# Designing a helical minibinder against a CPXCG motif-containing cysteine-rich protein

The surface covered here is a strand-rich face of a small, strongly acidic protein. Glutamates and aspartates crowd it, but between them lie a few nonpolar patches: an isoleucine in a strand, a proline, and an alanine in a nearby loop. A binder therefore meets negative charge over most of the area, with limited places to bury a greasy side chain. The target is the CPXCG motif-containing cysteine-rich protein from a Gammaproteobacteria bacterium, and the sequence used may be one domain of it.

Target sequence: MNIVTSRLHCPYCGKLFELEMEENAQEDDLIEECPLCGSPVDIRLVLDEDGKVIDAEIHRADGDTDE

The binder is a 94-residue helical minibinder that uses its first and third helices. All the replacements below were made in the binder, each on the best design so far, called the template.

Starting binder sequence: SMAMTHYTHAQKLMDFHNMTIRKVGPDSAEARELARQGRLLQRQIDQVRRAIVGGRLSDVVAVLILKLLMRQLRKLALRAKKLLRAVRRARHHQ

Here is the predicted structure of the unmutated complex.
Amino acid sequence: MNIVTSRLHCPYCGKLFELEMEENAQEDDLIEECPLCGSPVDIRLVLDEDGKVIDAEIHRADGDTDE
Amino acid sequence: SMAMTHYTHAQKLMDFHNMTIRKVGPDSAEARELARQGRLLQRQIDQVRRAIVGGRLSDVVAVLILKLLMRQLRKLALRAKKLLRAVRRARHHQ
């Protein structure tokens, strides 16, 4: 099992944390919590041509700005 | 305590789930089912909190239980968010 890590800034508290993800994603997004402040975050997975996870983008889970 | 920190994080995610369900509205059968499952998880989380406060559950065991409940809650919240997204897209296509 291969693990991919990404360094993300929490959109609520601003602190940096690492997110570990399985390379073989079942979905293109996830809901996680910031390990520091506990706030829910939306993780959008970036996949390569083979469907393997290569990066992640983080957004506020309760954000309605991207309809 | 570590257990109370995990409880706080679980409650924040539960609040997000409940807010998401509220935004979908009461006319969706799927939203009602997701709300029902959320209430079940809320009761389980509350039982763990009471056991921690009452000294009936060690910090280590409480953290393990809350992590398992949190995993279930993340999946539930994702379903609610995808439902909200789908409902909003349908309204914009009208």
């Amino acid at each position: 099992m291969n693990i991919v890590t990404s360094r993300l800034h929490c959109p609520y508290c601003g602190k940096l944390f690492e997110l570990e993800m399985e390379e073989n994603a079942q979905e293109d997004d996830l809901i996680e919590e910031c390990p520091l402040c506990g706030s829910p975050v939306d993780i959008r997975l970036v996949l390569d041509e083979d469907g393997k996870v290569i990066d992640a983008e983080i957004h506020r889970a309760d954000g309605d700005t991207d309809e | 305590s570590m257990a109370m920190t995990h409880y706080t994080h679980a409650q924040k995610l539960m609040d997000f789930h409940n807010m998401t369900i509220r935004k979908v509205g009461p006319d969706s059968a799927e939203a009602r089912e997701l709300a029902r499952q959320g209430r079940l998880l809320q009761r389980q989380i509350d039982q763990v909190r009471r056991a921690i406060v009452g000294g009936r559950l060690s910090d280590v065991v409480a953290v393990l239980i809350l992590k398992l409940l949190m995993r279930q809650l993340r999946k539930l919240a994702l379903r609610a968010k995808k439902l909200l997204r789908a409902v909003r897209r349908a309204r914009h296509h009208q």

In the starting model, helix 1 placed Phe16 against the target's Ile31, Pro40, Ala61 and Asp62, while His9 and Lys12 sat near Gly38 and Cys37. Helix 3 supplied Leu78 against Ile31, surrounded by basic residues facing target acids. The structures and the binding effects are all predictions, and any of them could be wrong.

## The centre of helix 3 and the Asp29–Ile31 strand

The first mutant, L78W, was favored by the calculation and became the template. Leu78 had rested only on the target's Ile31. Trp78 spread over Glu27, Asp29, Leu30 and Ile31, and it also hydrogen-bonded to Asp29, including its backbone. A likely reason is that tryptophan pairs a wide nonpolar surface with a polar N–H, which suits a strand where greasy and acidic residues alternate. Nearby, the binder's Arg85 gained a salt bridge with Asp64, though Lys82 lost its bridge to Glu27 and Phe16 its contact with Ile31.

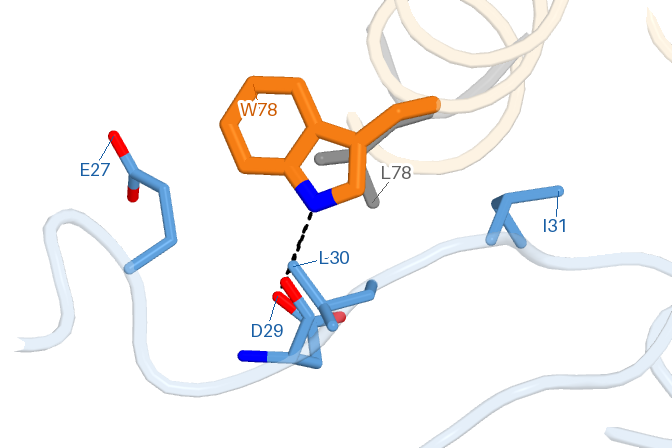
Close-up of L78W, with the old side chain in gray, the new one in orange and the target's Glu27, Asp29, Leu30 and Ile31 in blue. Only one of the repeated predictions is pictured each time, with dashes for its possible hydrogen bonds; only those that persist from model to model count as bonds in the text.

K81N came next, three residues along the same helix, and the calculation disfavored it, so the template stayed as it was. Lys81 had formed a salt bridge with the target's Asp42 and a hydrogen bond to the backbone of Ala61. Asn81 kept neither and only grazed Ile31. The simplest inference is that a short, neutral side chain could not replace a long, positive one beside an acid. The salt bridge between the binder's Arg85 and Asp64 disappeared as well.

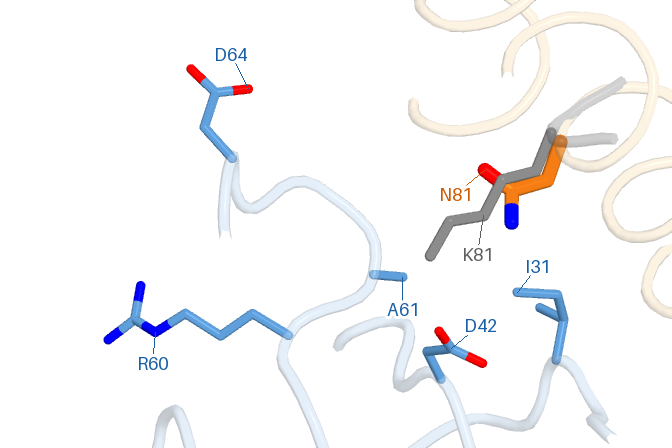
Close-up of K81N, with the target's Ile31, Asp42, Arg60, Ala61 and Asp64.

In the W78M mutant, the tryptophan gave way to another nonpolar side chain, and the calculation strongly disfavored the change. The template was kept. Met78 still lay on the target's Asp29, Leu30 and Ile31, but the contact with Glu27 and both kinds of hydrogen bond to Asp29 were gone. Methionine is nonpolar and has no N–H to offer, which probably accounts for part of the loss. The binder's Lys82 also lost its salt bridge with Asp29, while Phe16 regained Ile31.

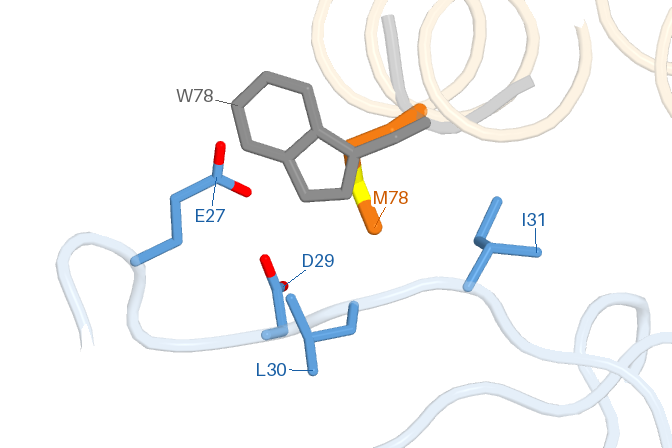
Close-up of W78M, with the target's Glu27, Asp29, Leu30 and Ile31.

Two replacements were then made together, R85Y + H92S, and the pair was disfavored, leaving the template unchanged. Arg85 had bridged three target acids, Asp29, Asp42 and Asp64, despite sitting close to the like-charged Arg44. Tyr85 retained only a hydrogen bond to Asp64. Position 92 had no steady contact with the target before or after. Loss of positive charge among several acids is a reasonable explanation, but since the two changes were not separated, neither can be blamed with certainty.

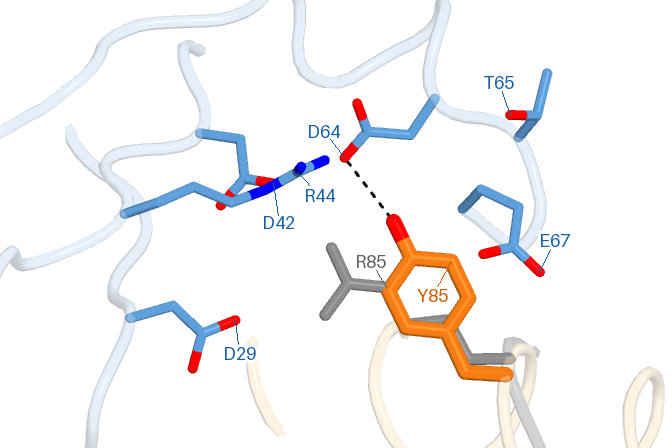
Close-up of R85Y, with the target's Asp29, Asp42, Arg44, Asp64, Thr65 and Glu67.

## Phe16 and the Pro40–Ala61 patch

F16H moved attention to helix 1, and the calculation strongly disfavored it. The template therefore still carried Phe16, which lay against the target's Pro40, Ala61 and Asp62. With His16 the prediction did not settle on a reliable placement, so there are no new contacts to compare. Histidine is aromatic too, but it is smaller and more polar, and it may have been a poor match for a largely nonpolar patch.

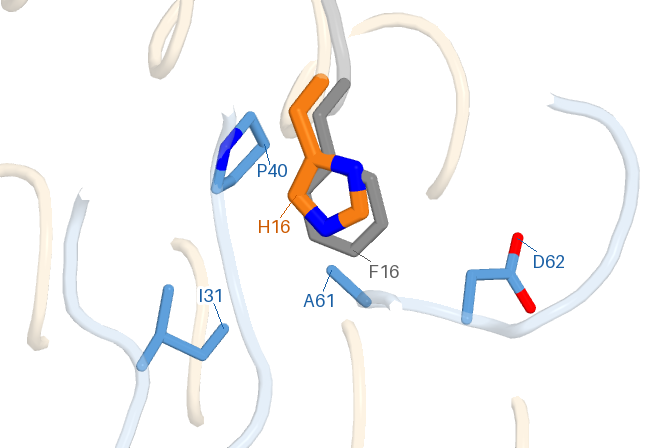
Close-up of F16H, with the target's Ile31, Pro40, Ala61 and Asp62.

The double mutant W78N + R85Y returned to helix 3 and was strongly disfavored, so it was not carried forward. Asn78 kept a hydrogen bond to the backbone of the target's Asp29 and some contact with Leu30 and Ile31, but lost Glu27 and the other bond to Asp29. Tyr85 this time had no steady contact at all. The binder's Lys81 gained a salt bridge with Asp29 and gave up its bond to the Ala61 backbone. Asparagine is small and polar, so it probably covered the nonpolar part of the strand poorly, though the share due to each replacement is unknown.

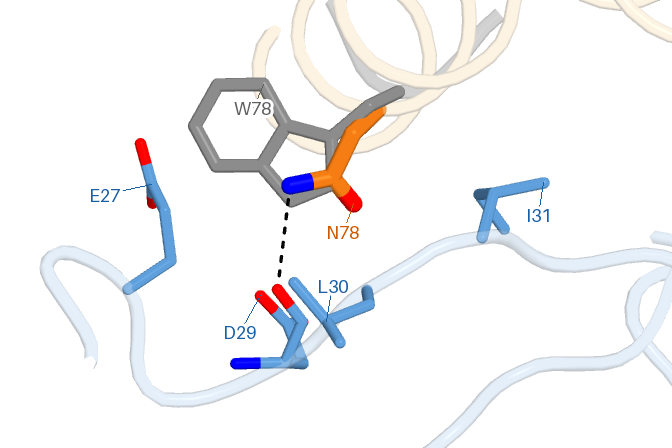
Close-up of W78N, with the target's Glu27, Asp29, Leu30 and Ile31.

F16H + K81E combined a replacement already seen with a charge reversal, and the calculation strongly disfavored the pair. The template stayed. Neither His16 nor Glu81 was placed reliably. Glu81 would have put a negative charge where Lys81 had bridged the target's Asp42, which is expected to be unfavorable. Yet F16H alone had already fared as badly, so this mutant does not show how much K81E added.

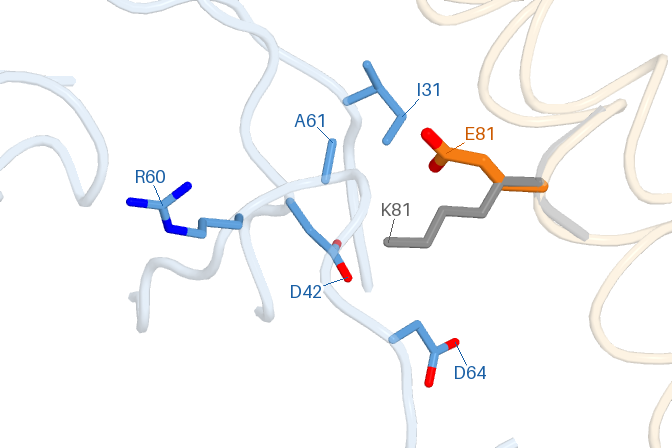
Close-up of K81E laid onto the earlier design's pose, with the target's Ile31, Asp42, Arg60, Ala61 and Asp64.

F16I tested a nonpolar side chain without a ring, and it too was strongly disfavored; Phe16 remained in the template. Once more no trustworthy placement emerged, so the contacts cannot say what failed. Taken with F16H, the result suggests that neither a ring alone nor greasiness alone was enough. Phenylalanine offers both, along with more bulk than either replacement.

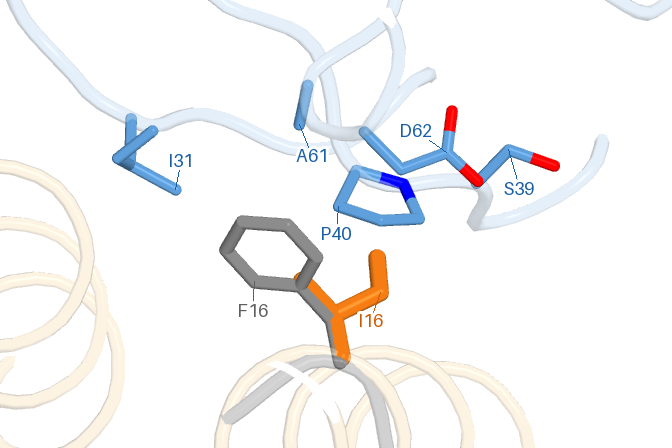
Close-up of F16I laid onto the earlier design's pose, with the target's Ile31, Ser39, Pro40, Ala61 and Asp62.

## The start of helix 3 and the Glu32–Glu33 edge

M70K, near the start of helix 3, was favored by the calculation and became the new template. Met70 had leaned on the target's Glu33 without any charge to offer it. Lys70 kept that contact and added a salt bridge to the same glutamate. Opposite charges probably explain the gain, since no other contact was seen to shift.

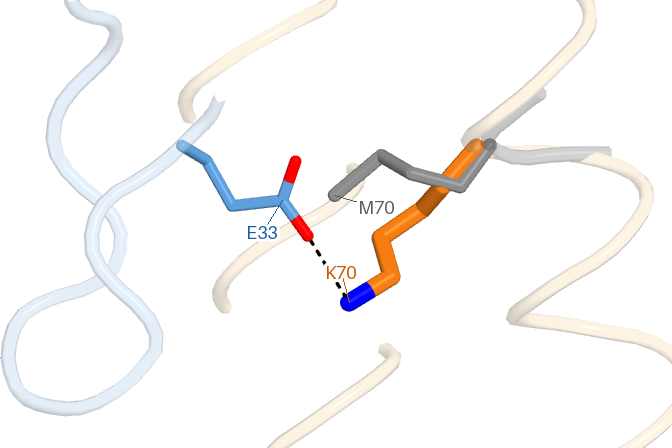
Close-up of M70K, with the target's Glu33.

K75R + K82H, made together, was also favored, and both replacements entered the template. Lys75 had no steady contact with the target, whereas Arg75 formed a salt bridge with Glu27. At position 82, a salt bridge with Asp29 became a hydrogen bond from His82 to the same residue. The binder's Lys81 picked up a bridge to Asp29 but lost its bond to the Ala61 backbone, and Arg85 lost Asp42. The new bridge from Arg75 may have helped, but the pair was never split, so the credit stays shared.

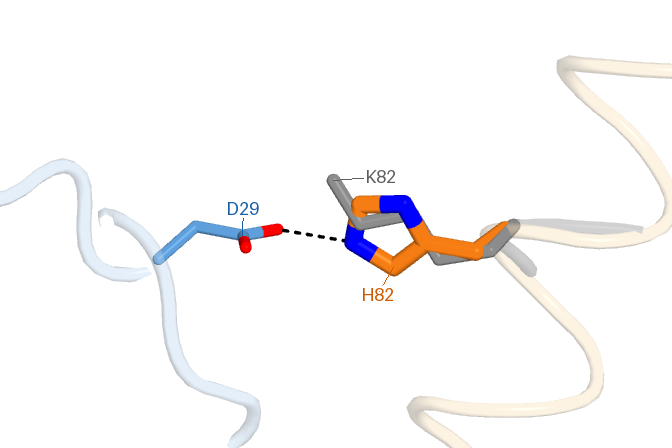
Close-up of K82H, with the target's Asp29.

Another pair, T20V + R74K, was favored as well and became the template. Thr20, on helix 1, had no steady contact, and Val20 just touched the target's Thr65. Arg74 had rested on Ile31 and Glu32 and bridged Glu32 and Glu33; Lys74 lay on both glutamates and bridged only Glu32. On charge pairing alone that looks like a small loss. Elsewhere, though, the binder's Met19 and Lys23 came to rest on Thr65, and Lys81 recovered its bond to the Ala61 backbone. Those gains may have tipped the balance, but the contacts do not say which replacement brought them.

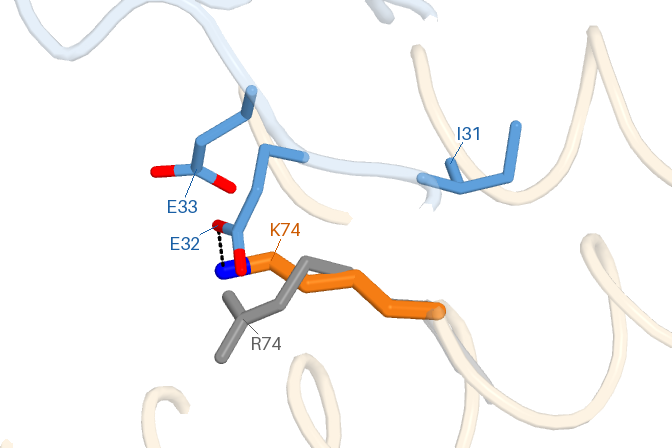
Close-up of R74K, with the target's Ile31, Glu32 and Glu33.

## Basic and aromatic positions along helix 3

R88K swapped one basic residue for another near the end of helix 3, and the calculation found it neutral, so the template did not change. Arg88 had hydrogen-bonded to the backbone of the target's Asp64, Thr65 and Glu67 and rested on Glu67. Lys88 bonded to the backbone of Asp64 and Asp66 instead. Both side chains are long and positive, which plausibly explains why they were interchangeable here.

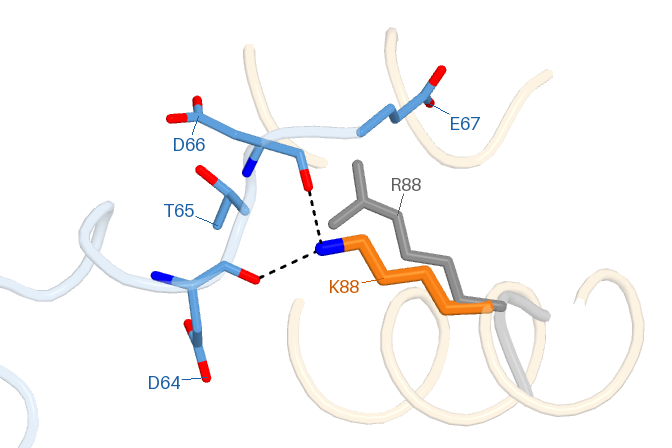
Close-up of R88K, with the target's Asp64, Thr65, Asp66 and Glu67.

K74R + W78L undid two earlier changes at once and was disfavored, leaving the template intact. Arg74 still bridged the target's Glu32, but its packing moved from Glu33 to Ile31. Leu78 held on to Asp29, Leu30 and Ile31 while losing Glu27 and the hydrogen bonds to Asp29. Leucine's lack of any polar group is the likelier cause, given how L78W fared alone, but this pair does not prove it.

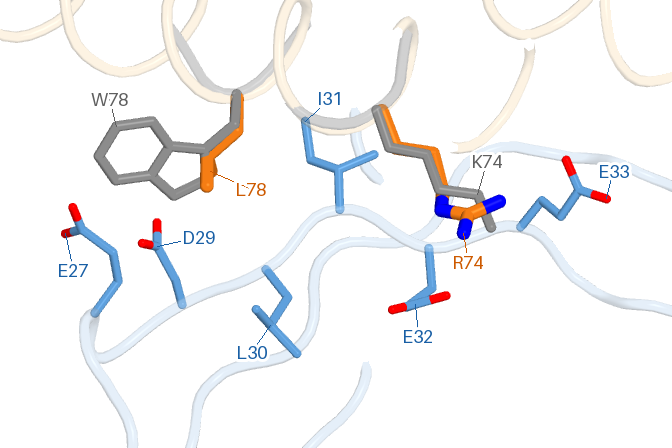
Close-up of W78L and K74R, with the target's Glu27, Asp29, Leu30, Ile31, Glu32 and Glu33.

W78L + H82K was disfavored too, and the template again stood. Here Leu78 touched only the target's Ile31, while Lys82 formed salt bridges with Glu27 and Asp29 where His82 had made one hydrogen bond. The binder's His9 gained a bond to Glu33, and Arg85 lost its bridge to Asp42. Added charge pairing evidently did not make up for whatever was lost, and the missing tryptophan is the plausible culprit, though not an isolated one.

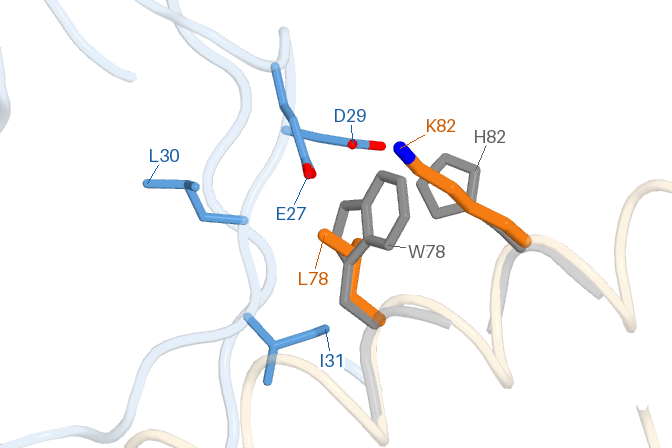
Close-up of W78L and H82K, with the target's Glu27, Asp29, Leu30 and Ile31.

K74D reversed the charge at position 74, and the calculation strongly disfavored it. Lys74 stayed in the template, resting on the target's Glu32 and Glu33 and bridging Glu32. No dependable position was predicted for Asp74. A negative side chain facing two glutamates would be expected to meet repulsion.

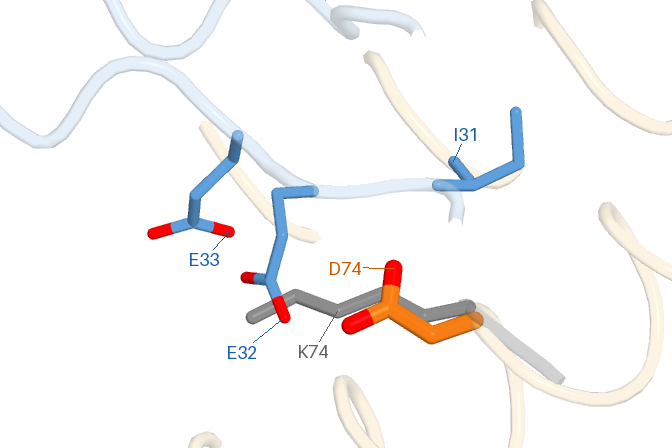
Close-up of K74D laid onto the earlier design's pose, with the target's Ile31, Glu32 and Glu33.

K74W put a large aromatic side chain at the same position and was likewise strongly disfavored, so the template was retained. Trp74 was not placed with any confidence either. It carries no charge to answer the glutamates, which may be why the bulk that served at position 78 did not serve here.

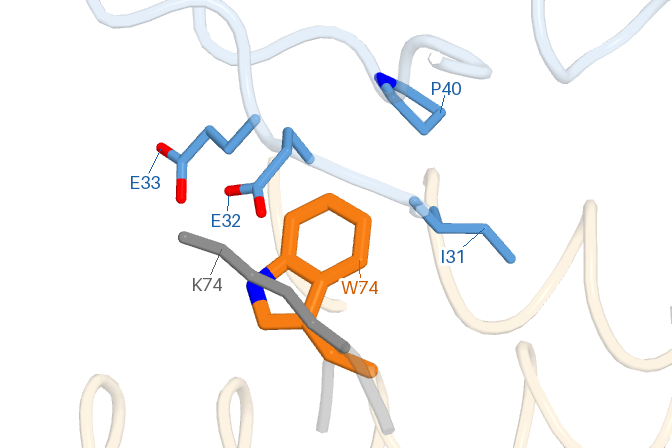
Close-up of K74W, with the target's Ile31, Glu32, Glu33 and Pro40.

## Lys12, Leu13 and the Cys37–Pro40 turn

K12I + L13F changed two neighbors on helix 1, and the calculation strongly disfavored the pair; neither was carried forward. Lys12 had hydrogen-bonded to the backbone of the target's Cys37 and rested on Gly38, and Ile12 kept only the second contact. Phe13 reached more of the target than Leu13 had, touching Ile31, Glu32 and Glu33 as well as Pro40. The larger contact area did not translate into a better prediction. Phenylalanine's bulk may have been unwelcome there, but the contacts do not settle the matter.

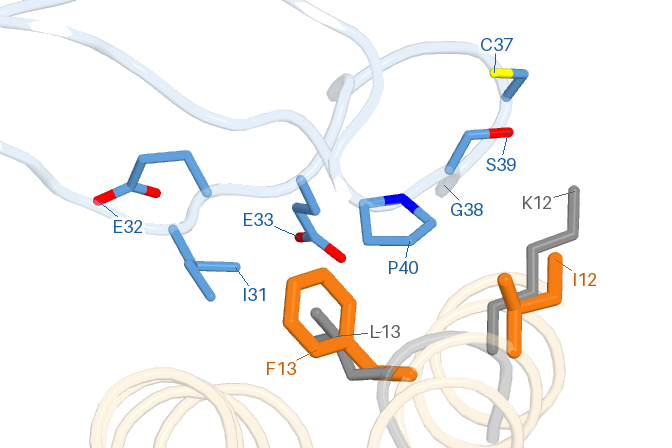
Close-up of L13F and K12I, with the target's Ile31, Glu32, Glu33, Cys37, Gly38, Ser39 and Pro40.

K12Y changed position 12 by itself, and it came out neutral, so Lys12 stayed in the template. Tyr12 also lost the bond to the Cys37 backbone and kept its place on the target's Gly38. The binder's Arg88 dropped its bond to the Glu67 backbone. It seems that this lysine's hydrogen bond was not essential in the model.

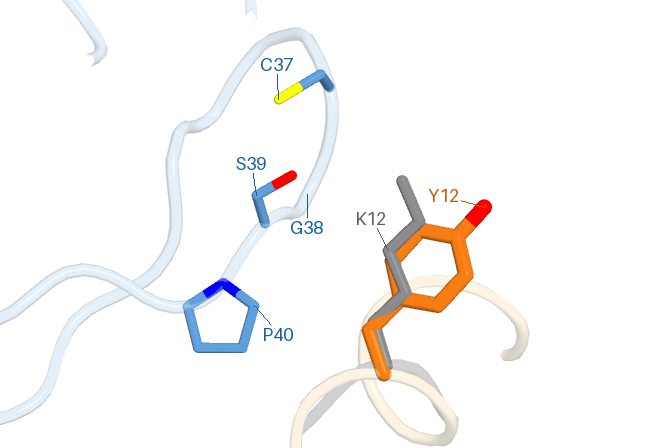
Close-up of K12Y, with the target's Cys37, Gly38, Ser39 and Pro40.

## The best design and what this target wants

The best design overall was the template after T20V + R74K. It carried L78W, M70K, K75R, K82H, T20V and R74K, and the calculation strongly favored it over the start.

Final binder sequence: SMAMTHYTHAQKLMDFHNMVIRKVGPDSAEARELARQGRLLQRQIDQVRRAIVGGRLSDVVAVLILKLLKRQLKRLAWRAKHLLRAVRRARHHQ

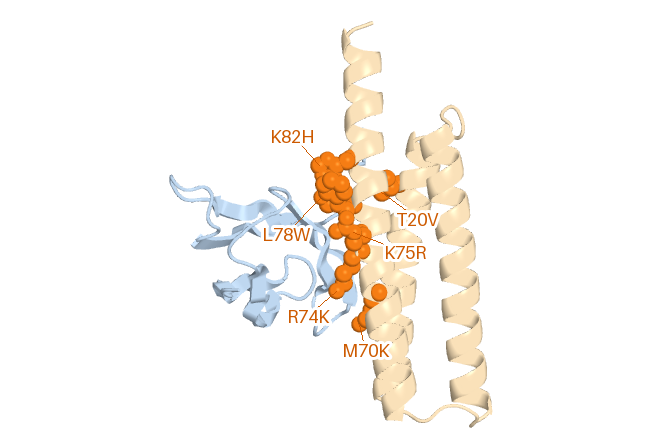
The whole final complex, with the target in pale blue, the binder in pale orange and the side chains that differ from the start as orange spheres.

The predictions favor a binder that anchors itself with two aromatic residues and surrounds them with positive charge. Position 78 wants tryptophan, over the target's Glu27–Ile31 strand. It beat leucine and methionine in single replacements, and every mutant that removed it lost ground. Position 16 wants phenylalanine against Pro40 and Ala61, since histidine and isoleucine both failed there.

Around these anchors, the acids call for basic side chains. Lysine at 70 suits Glu33, and position 74 needs a positive residue near Glu32 and Glu33; whether lysine truly beats arginine there is unresolved, because the two were only compared alongside other changes. Lysine at 81 is favored over asparagine, near Asp42 and Ala61. Arginine at 85 probably matters for Asp29, Asp42 and Asp64, though tyrosine was tried there only in company. At 88, arginine and lysine look equivalent. The benefits of Arg75, His82 and Val20 are likewise known only from pairs.

Position 12 tolerates tyrosine as well as lysine, while the failure of K12I + L13F leaves leucine at 13 as the cautious choice. What to avoid is clearest at 74, where both a negative charge and a bulky neutral ring were strongly disfavored. More generally, extra contacts alone are a poor guide: the predictions reward side chains whose charge, size and polarity match the patch they face.